Mutations in an antibody Fv modelled against a Dietzia DUF3558 family protein

Target sequence: MGVGLSGCASAGGEEEPTATTTSSASAEESGNPWDLPIEQRPALFDPCADVPADAVEQAVGAPIRLEELLTKSEPGQLQACGWSSDEVVLDLVATWKSHSDYLADPTGVVDGDGHPVGGRNALRLVDQENEPNTCRYLFFTGRGTVALTVSLATTFKTFRGHHFADACDVLQETATTLVEFLPPGDFR

Starting Fv, numbered sequentially along each chain: VH: QVQLVQSGAEVKKPGSSVKVSCKASGGTSFSSDFSWVRQAPGQGLEWMGRIDPTSGDTNYAQKFQGRVTITADKSTSTAYMELSSLRSEDTAVYYCAREEFSDIKGLIGLQYWGQGTLVTVSS VL: DIQMTQSPSSVSASVGDRVTITCRASQGIINFLAWYQQTPGKAPKLLIYAAKNRPSGVPSRFSGSGSGTDFTLTISSLQPEDFATYYCQQYYTYPLTFGPGTKVDIK

Computed backbone of the complex, before any changes:
Amino acid sequence: MGVGLSGCASAGGEEEPTATTTSSASAEESGNPWDLPIEQRPALFDPCADVPADAVEQAVGAPIRLEELLTKSEPGQLQACGWSSDEVVLDLVATWKSHSDYLADPTGVVDGDGHPVGGRNALRLVDQENEPNTCRYLFFTGRGTVALTVSLATTFKTFRGHHFADACDVLQETATTLVEFLPPGDFR
Amino acid sequence: QVQLVQSGAEVKKPGSSVKVSCKASGGTSFSSDFSWVRQAPGQGLEWMGRIDPTSGDTNYAQKFQGRVTITADKSTSTAYMELSSLRSEDTAVYYCAREEFSDIKGLIGLQYWGQGTLVTVSS
Amino acid sequence: DIQMTQSPSSVSASVGDRVTITCRASQGIINFLAWYQQTPGKAPKLLIYAAKNRPSGVPSRFSGSGSGTDFTLTISSLQPEDFATYYCQQYYTYPLTFGPGTKVDIK
Repeated sequence: MGVGLSGCASAGGEEEPTATTTSSASAEESGNPWDLPIEQRPALFDPCADVPADAVEQAVGAPIRLEELLTKSEPGQLQACGWSSDEVVLDLVATWKSHSDYLADPTGVVDGDGHPVGGRNALRLVDQENEPNTCRYLFFTGRGTVALTVSLATTFKTFRGHHFADACDVLQETATTLVEFLPPGDFR
Repeated sequence: QVQLVQSGAEVKKPGSSVKVSCKASGGTSFSSDFSWVRQAPGQGLEWMGRIDPTSGDTNYAQKFQGRVTITADKSTSTAYMELSSLRSEDTAVYYCAREEFSDIKGLIGLQYWGQGTLVTVSS
Repeated sequence: DIQMTQSPSSVSASVGDRVTITCRASQGIINFLAWYQQTPGKAPKLLIYAAKNRPSGVPSRFSGSGSGTDFTLTISSLQPEDFATYYCQQYYTYPLTFGPGTKVDIK
């Protein structure tokens, strides 16, 4: 078994204070899953299954409903789940589209790379450069690229009763609550 | 680019059934659903139902529940709509359409439309 | 089911005029609202999604606004090719429903 962690070799022990069963289960996949054909990769992160509804409600600060039309499952290609309140639409989408693929995609407006969010780094995309209505963080994880998106849904662009011209400020608040439920990894 | 090509026009008698096909080609979109929308002469658009061709899940408008069946063949990228117990008021152009779901822009609505299939129901 | 209404049912206007079409949902749909343009003899074309976003290739003279139950499509400077019928559609919940349409005639 190769080492996903430099510590598995020696590491297996010497540098890693938790020398253990957890690392053993995951360490058998010490290779980069992005180097495998899609059909051999781990299953994509499934946001409807893996993100608790009460965590989404806490992040949004209002009653939510699951949005059936934002819920998609194409195994190996896409997993999506979306929720709304009266003020925001929030969704999570997992795909195997890479960091370089997003940078090369002309339909995305890149607004920052390496943006810090709750101890993680994200690529940030917006729908428009000035006063975006939609803002998105992308995390390049071991279970796919996970995109967390917030859209301001009202004419007055309110969140928790306050106006926000820039959806990225709302995304920052909601993402801080939700990043703990995302898979680990930063595969750029 | 996604293209939708529908089967040709049909003339049917009351009480019979019609089955219209819609073949999708092109595109790498994450969108998955086929919708069917009809339009009677001089009238507006009327959504009939949808299918997710991956899961087979369907939803139908109540007006057509029990008379419409929407199916899909994922291997040929083709959806079908069958309408039974035809009446003269079922005379319409029947469109297939596909939602676009973008990992960048989310759900975009019915972005791709077929050319339409005229179904005429007359005795 | 969510009922969609539109106003006016028709309008006659000159090239260069500003045209406003309104759409109302029978219950709140947040921003899950699309607008479609249909010219005679052709399939509908998506103009606006999520109440205010234009897909690629839609001219900037088309704009959408609104949320909740009340929505507006505006054509800022009417062109000859804008002669068409315009439909709103909610996609908040199944069944998806269209408004009855607004016919825009060029004088």

The site combines hydrophobic target residues (L69, L70, L78, A80, V89, V93) with charged ones, including R65, E67, K72, K97 and D105. Initially, heavy CDR-H3 lies across it, heavy D33 and E99 pair with target K72, and the light chain meets target R65 to L70. All structures and mutation effects are computed predictions, not measurements. Each variant is compared with the parent sequence, the best design up to that point.

Heavy F30→W/light F32→D performs on par with the parent sequence. Heavy W30 gives up the phenylalanine's packing against target L78 and T95. Light D32 trades packing on target E67, L70 and V89 for a salt bridge to R65, but sits near the like-charged E67. Gains and losses may cancel, and neither mutation is kept.

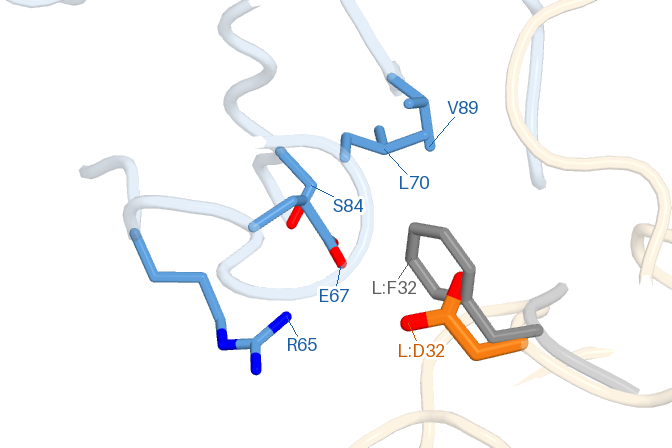
Light F32→D near target R65, E67, L70 and V89, with the old side chain gray, the new one orange and target residues blue. Here and below, any dashes link polar atoms that lie close in one sampled model; some don't hold up in repeat predictions, and the text doesn't count them.

Heavy S102→D/light I30→A outperforms in silico and becomes the parent sequence. Heavy position 102, in CDR-H3, makes no steady contact either way. In CDR-L1, light I30 only grazes the target, whereas A30 forms a backbone-to-backbone hydrogen bond with target A153. The smaller side chain may let the loop approach, although the pose also shifts and neither mutation is tested alone.

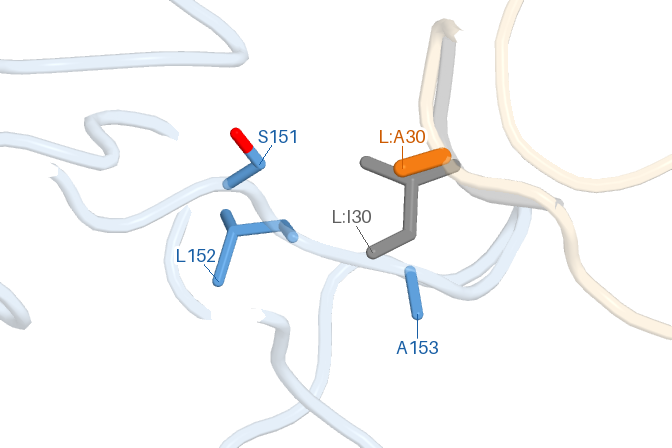
Light I30→A beside target S151, L152 and A153, with the old binder laid onto the new pose.

Heavy S32→Y/light Y94→L also outperforms, and both mutations are carried forward. In CDR-H1, heavy Y32 packs against target K72, where serine had no stable contact. In CDR-L3, light L94 keeps the tyrosine's contact with target L69 but not E68. A ring along a lysine and a leucine against a leucine are both plausible contributors.

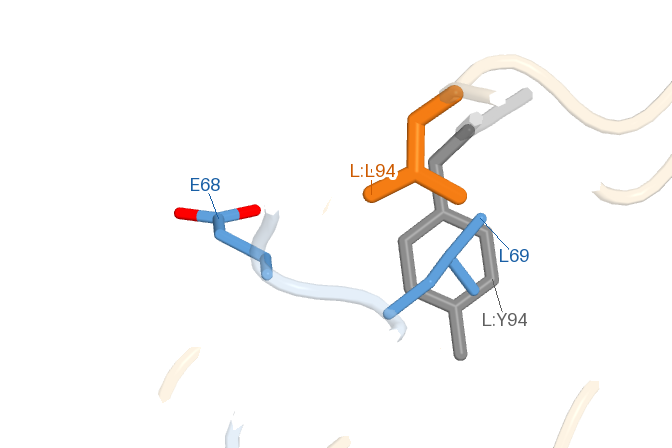
Light Y94→L beside target E68 and L69.

Heavy I104→L/K105→Y underperforms. Heavy L104 retains the backbone hydrogen bond to target R136 but moves from K97, D101 and D105 toward L125 and L138. Heavy Y105 hydrogen-bonds to the target T107 backbone, yet cannot replace the lysine's salt bridge to D105, a possible cost.

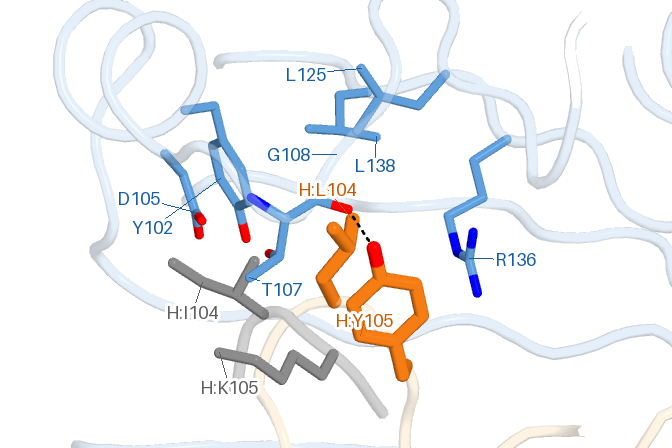
Heavy I104→L/K105→Y among target Y102, D105, T107, L125, R136 and L138.

Light Y91→L/Y92→R likewise falls behind the parent sequence. Light position 91 only brushes target L69 with either residue. Light R92 still packs on target V89 and replaces a hydrogen bond to the S85 backbone with a salt bridge to E67. It also approaches target R65, whose repulsion may offset that pairing.

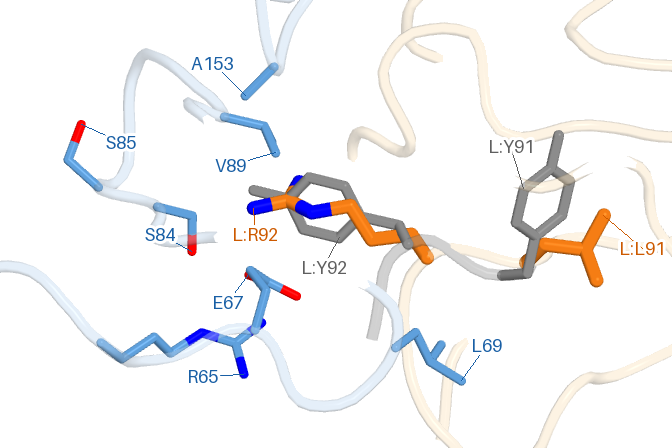
Light Y91→L/Y92→R near target R65, E67, L69, S85 and V89.

Heavy S31→Q underperforms in silico. This CDR-H1 position exchanges a backbone hydrogen bond to target K72 for packing on E74, while heavy F101 loses target L70. The longer side chain may disturb how the neighbouring loops sit.

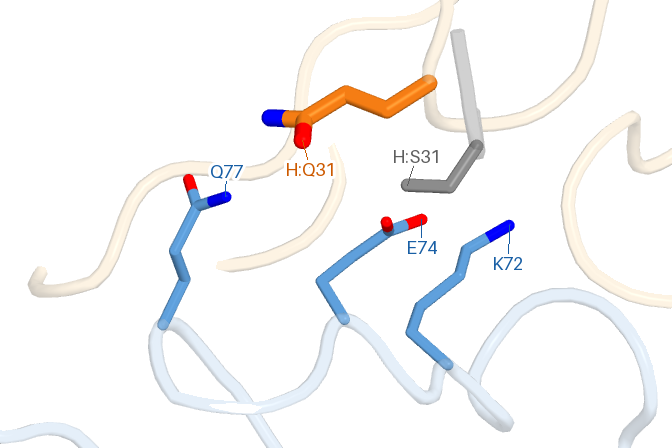
Heavy S31→Q beside target K72, E74 and Q77.

Heavy Y32→V/light L96→S underperforms by a wide margin. Heavy Y32 packs on target K72 and light L96 on target L69, but neither replacement holds a steady contact. Both are probably too short, and serine is also a poor partner for leucine.

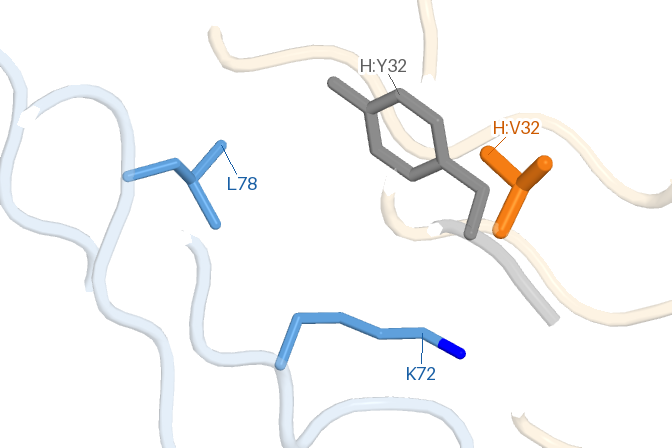
Heavy Y32→V near target K72 and L78.

Heavy F101→W/light L94→V leaves performance essentially unchanged and is not kept. Heavy W101 still covers target L70, L78 and A80, gaining K72 and losing V93. Light V94 still meets target L69. Both substitutions preserve hydrophobic packing, which may explain the tolerance.

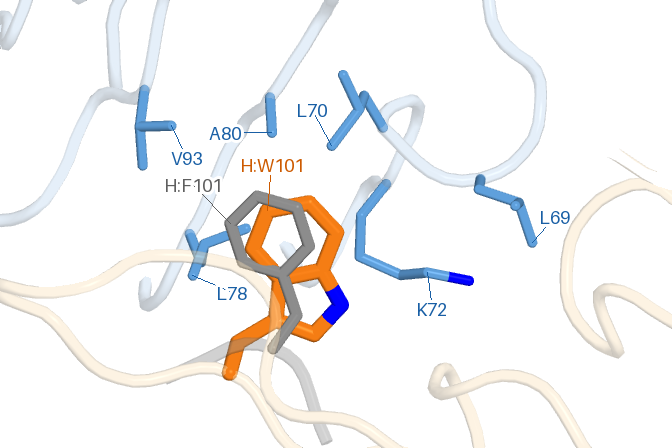
Heavy F101→W against target L70, K72, L78, A80 and V93.

Light N31→G/L94→I does worse than the parent sequence. Glycine removes the faint contacts of light N31 around target N133, while light I94 keeps target L69 and adds E68. These local changes hardly explain the result, although heavy D103 also loses its contacts with target T95 and Y102.

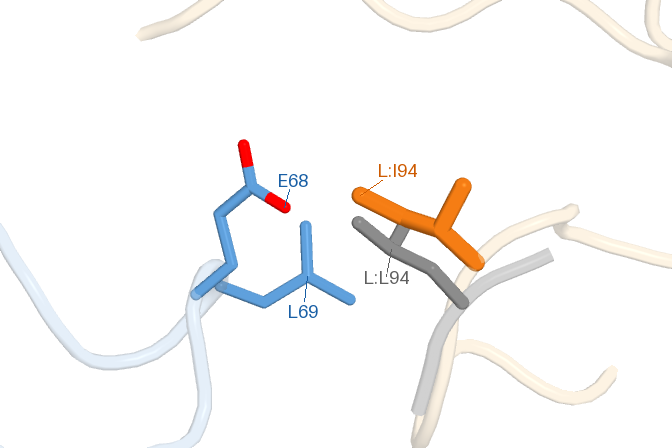
Light L94→I beside target E68 and L69.

Heavy F101→T/I104→L underperforms. The phenylalanine packs on target L70, L78, A80 and V93, whereas threonine only skims K72 and L78, probably leaving the hydrophobic patch exposed. Heavy L104 again loses target K97 and D101, so either mutation could contribute.

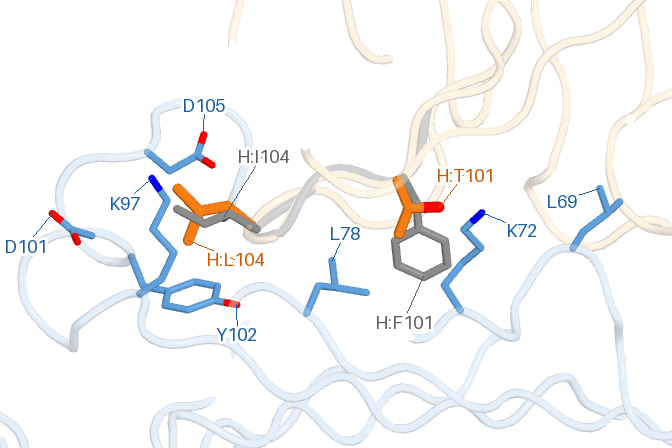
Heavy F101→T/I104→L near target K72, L78, K97, D101, Y102 and D105.

Heavy Y32→F/L107→I also underperforms. Heavy F32 scarcely reaches target K72, and heavy I107, in CDR-H3, exchanges the leucine's packing on target L69 and L70 for a glancing contact with L69. Even these conservative changes appear to loosen the fit.

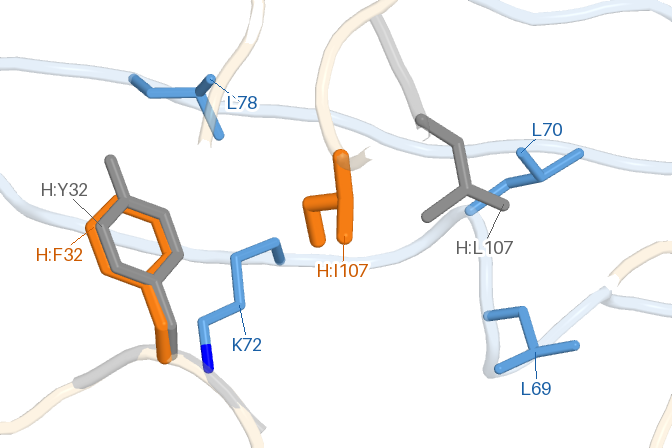
Heavy Y32→F/L107→I near target L69, L70, K72 and L78.

Heavy I104→L/light L94→Y falls far below the parent sequence in silico. Heavy L104 leaves target K97 and D101 for T107 and G108, and heavy K105 loses its salt bridge to target D105. Light Y94 packs on target E68 and L69, as it did initially. All three variants carrying heavy L104 underperform, which suggests a preference for isoleucine without isolating it.

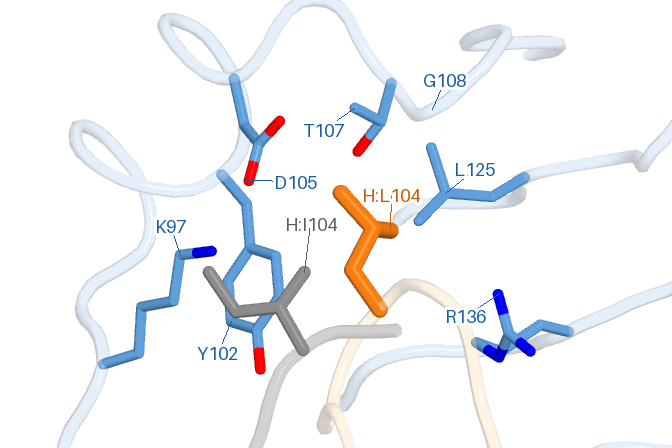
Heavy I104→L among target K97, Y102, D105, T107, G108 and R136.

Heavy E99→Y/light F32→S underperforms heavily. Heavy E99 makes little contact in the parent sequence, and tyrosine makes none consistently. Light S32 abandons the ring's packing on target L70 and V89. That loss may matter, although the earlier variant with light D32, which gained a salt bridge, was tolerated. Placing tyrosine at the base of CDR-H3 could also be responsible.

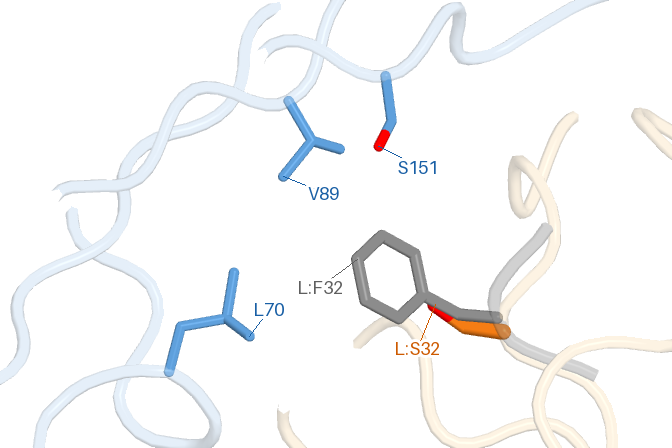
Light F32→S near target L70, V89 and S151.

Light Y92→L outperforms in silico and becomes the parent sequence. Leucine gives up the hydrogen bond to the target S85 backbone, keeps V89 and adds packing on E67. Light S67, in the framework, also gains a backbone hydrogen bond to target T155. A compact, neutral side chain apparently fits this charged edge better than tyrosine.

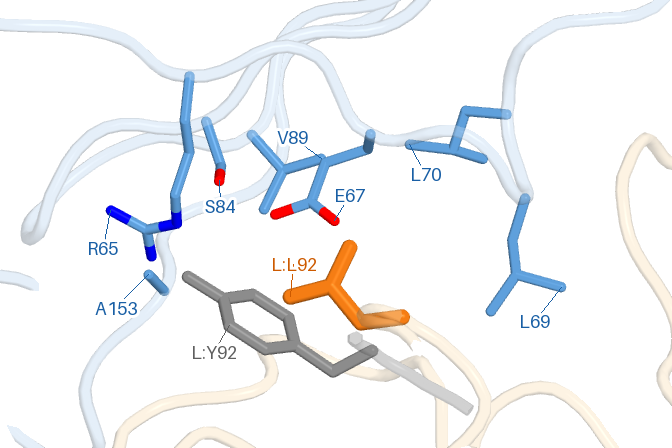
Light Y92→L near target R65, E67, L70 and V89.

Heavy R50→H/D103→S makes no clear difference and is not retained. Heavy position 50, in CDR-H2, only grazes target L69 in both forms. Heavy S103 loses the salt bridge to target K97 but keeps its packing on T95 and K97 and its backbone hydrogen bond to Y102. The charge therefore appears dispensable, though a new salt bridge from heavy K74 to target E74 may compensate.

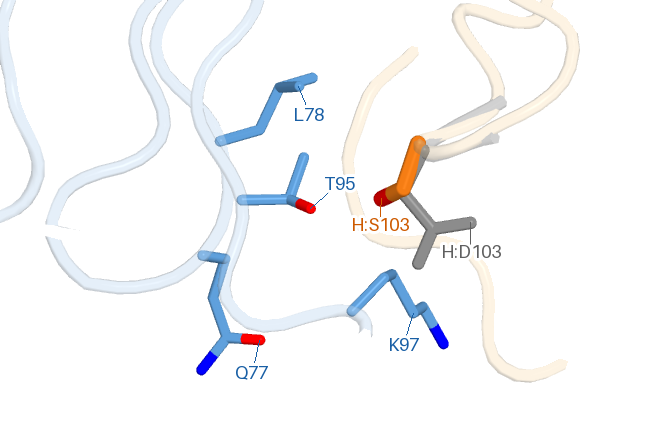
Heavy D103→S near target L78, T95 and K97.

The best design carries heavy S32→Y/S102→D and light I30→A/Y92→L/Y94→L. It far outperforms the starting Fv in silico, and its interface is predicted with confidence.

Final Fv: VH: QVQLVQSGAEVKKPGSSVKVSCKASGGTSFSYDFSWVRQAPGQGLEWMGRIDPTSGDTNYAQKFQGRVTITADKSTSTAYMELSSLRSEDTAVYYCAREEFDDIKGLIGLQYWGQGTLVTVSS VL: DIQMTQSPSSVSASVGDRVTITCRASQGIANFLAWYQQTPGKAPKLLIYAAKNRPSGVPSRFSGSGSGTDFTLTISSLQPEDFATYYCQQYLTLPLTFGPGTKVDIK

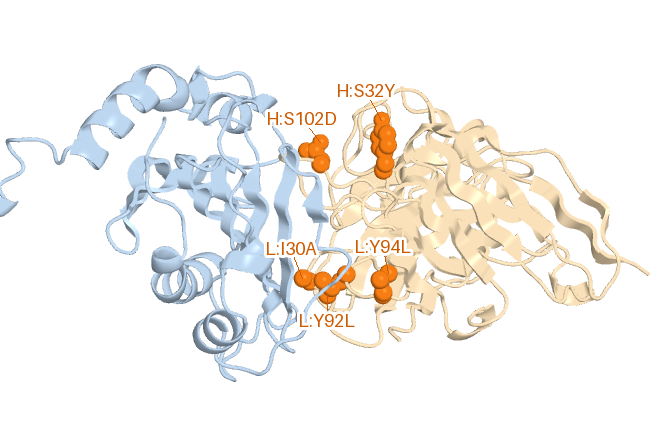
The final complex, with the target pale blue, the binder pale orange and side chains that differ from the start as orange spheres.

The predictions favor an aromatic residue at heavy 101 over target L70, L78 and A80, with heavy L107 and light L94 and L96 around target L69, and light F32 and L92 against target V89. They also favor heavy I104 beside target Y102, heavy K105 opposite target D105, and a small residue at light 30 near the target A153 backbone. Target K72 is served by acidic heavy D33 and D52, and variants replacing nearby heavy S31 or Y32 fare worse. Changes best avoided include small polar residues at heavy 101 or light 96, leucine at heavy 104, and a positive charge near target R65. Most of these preferences rest on paired mutations, and only the benefit of light L92 and the cost of heavy Q31 are isolated.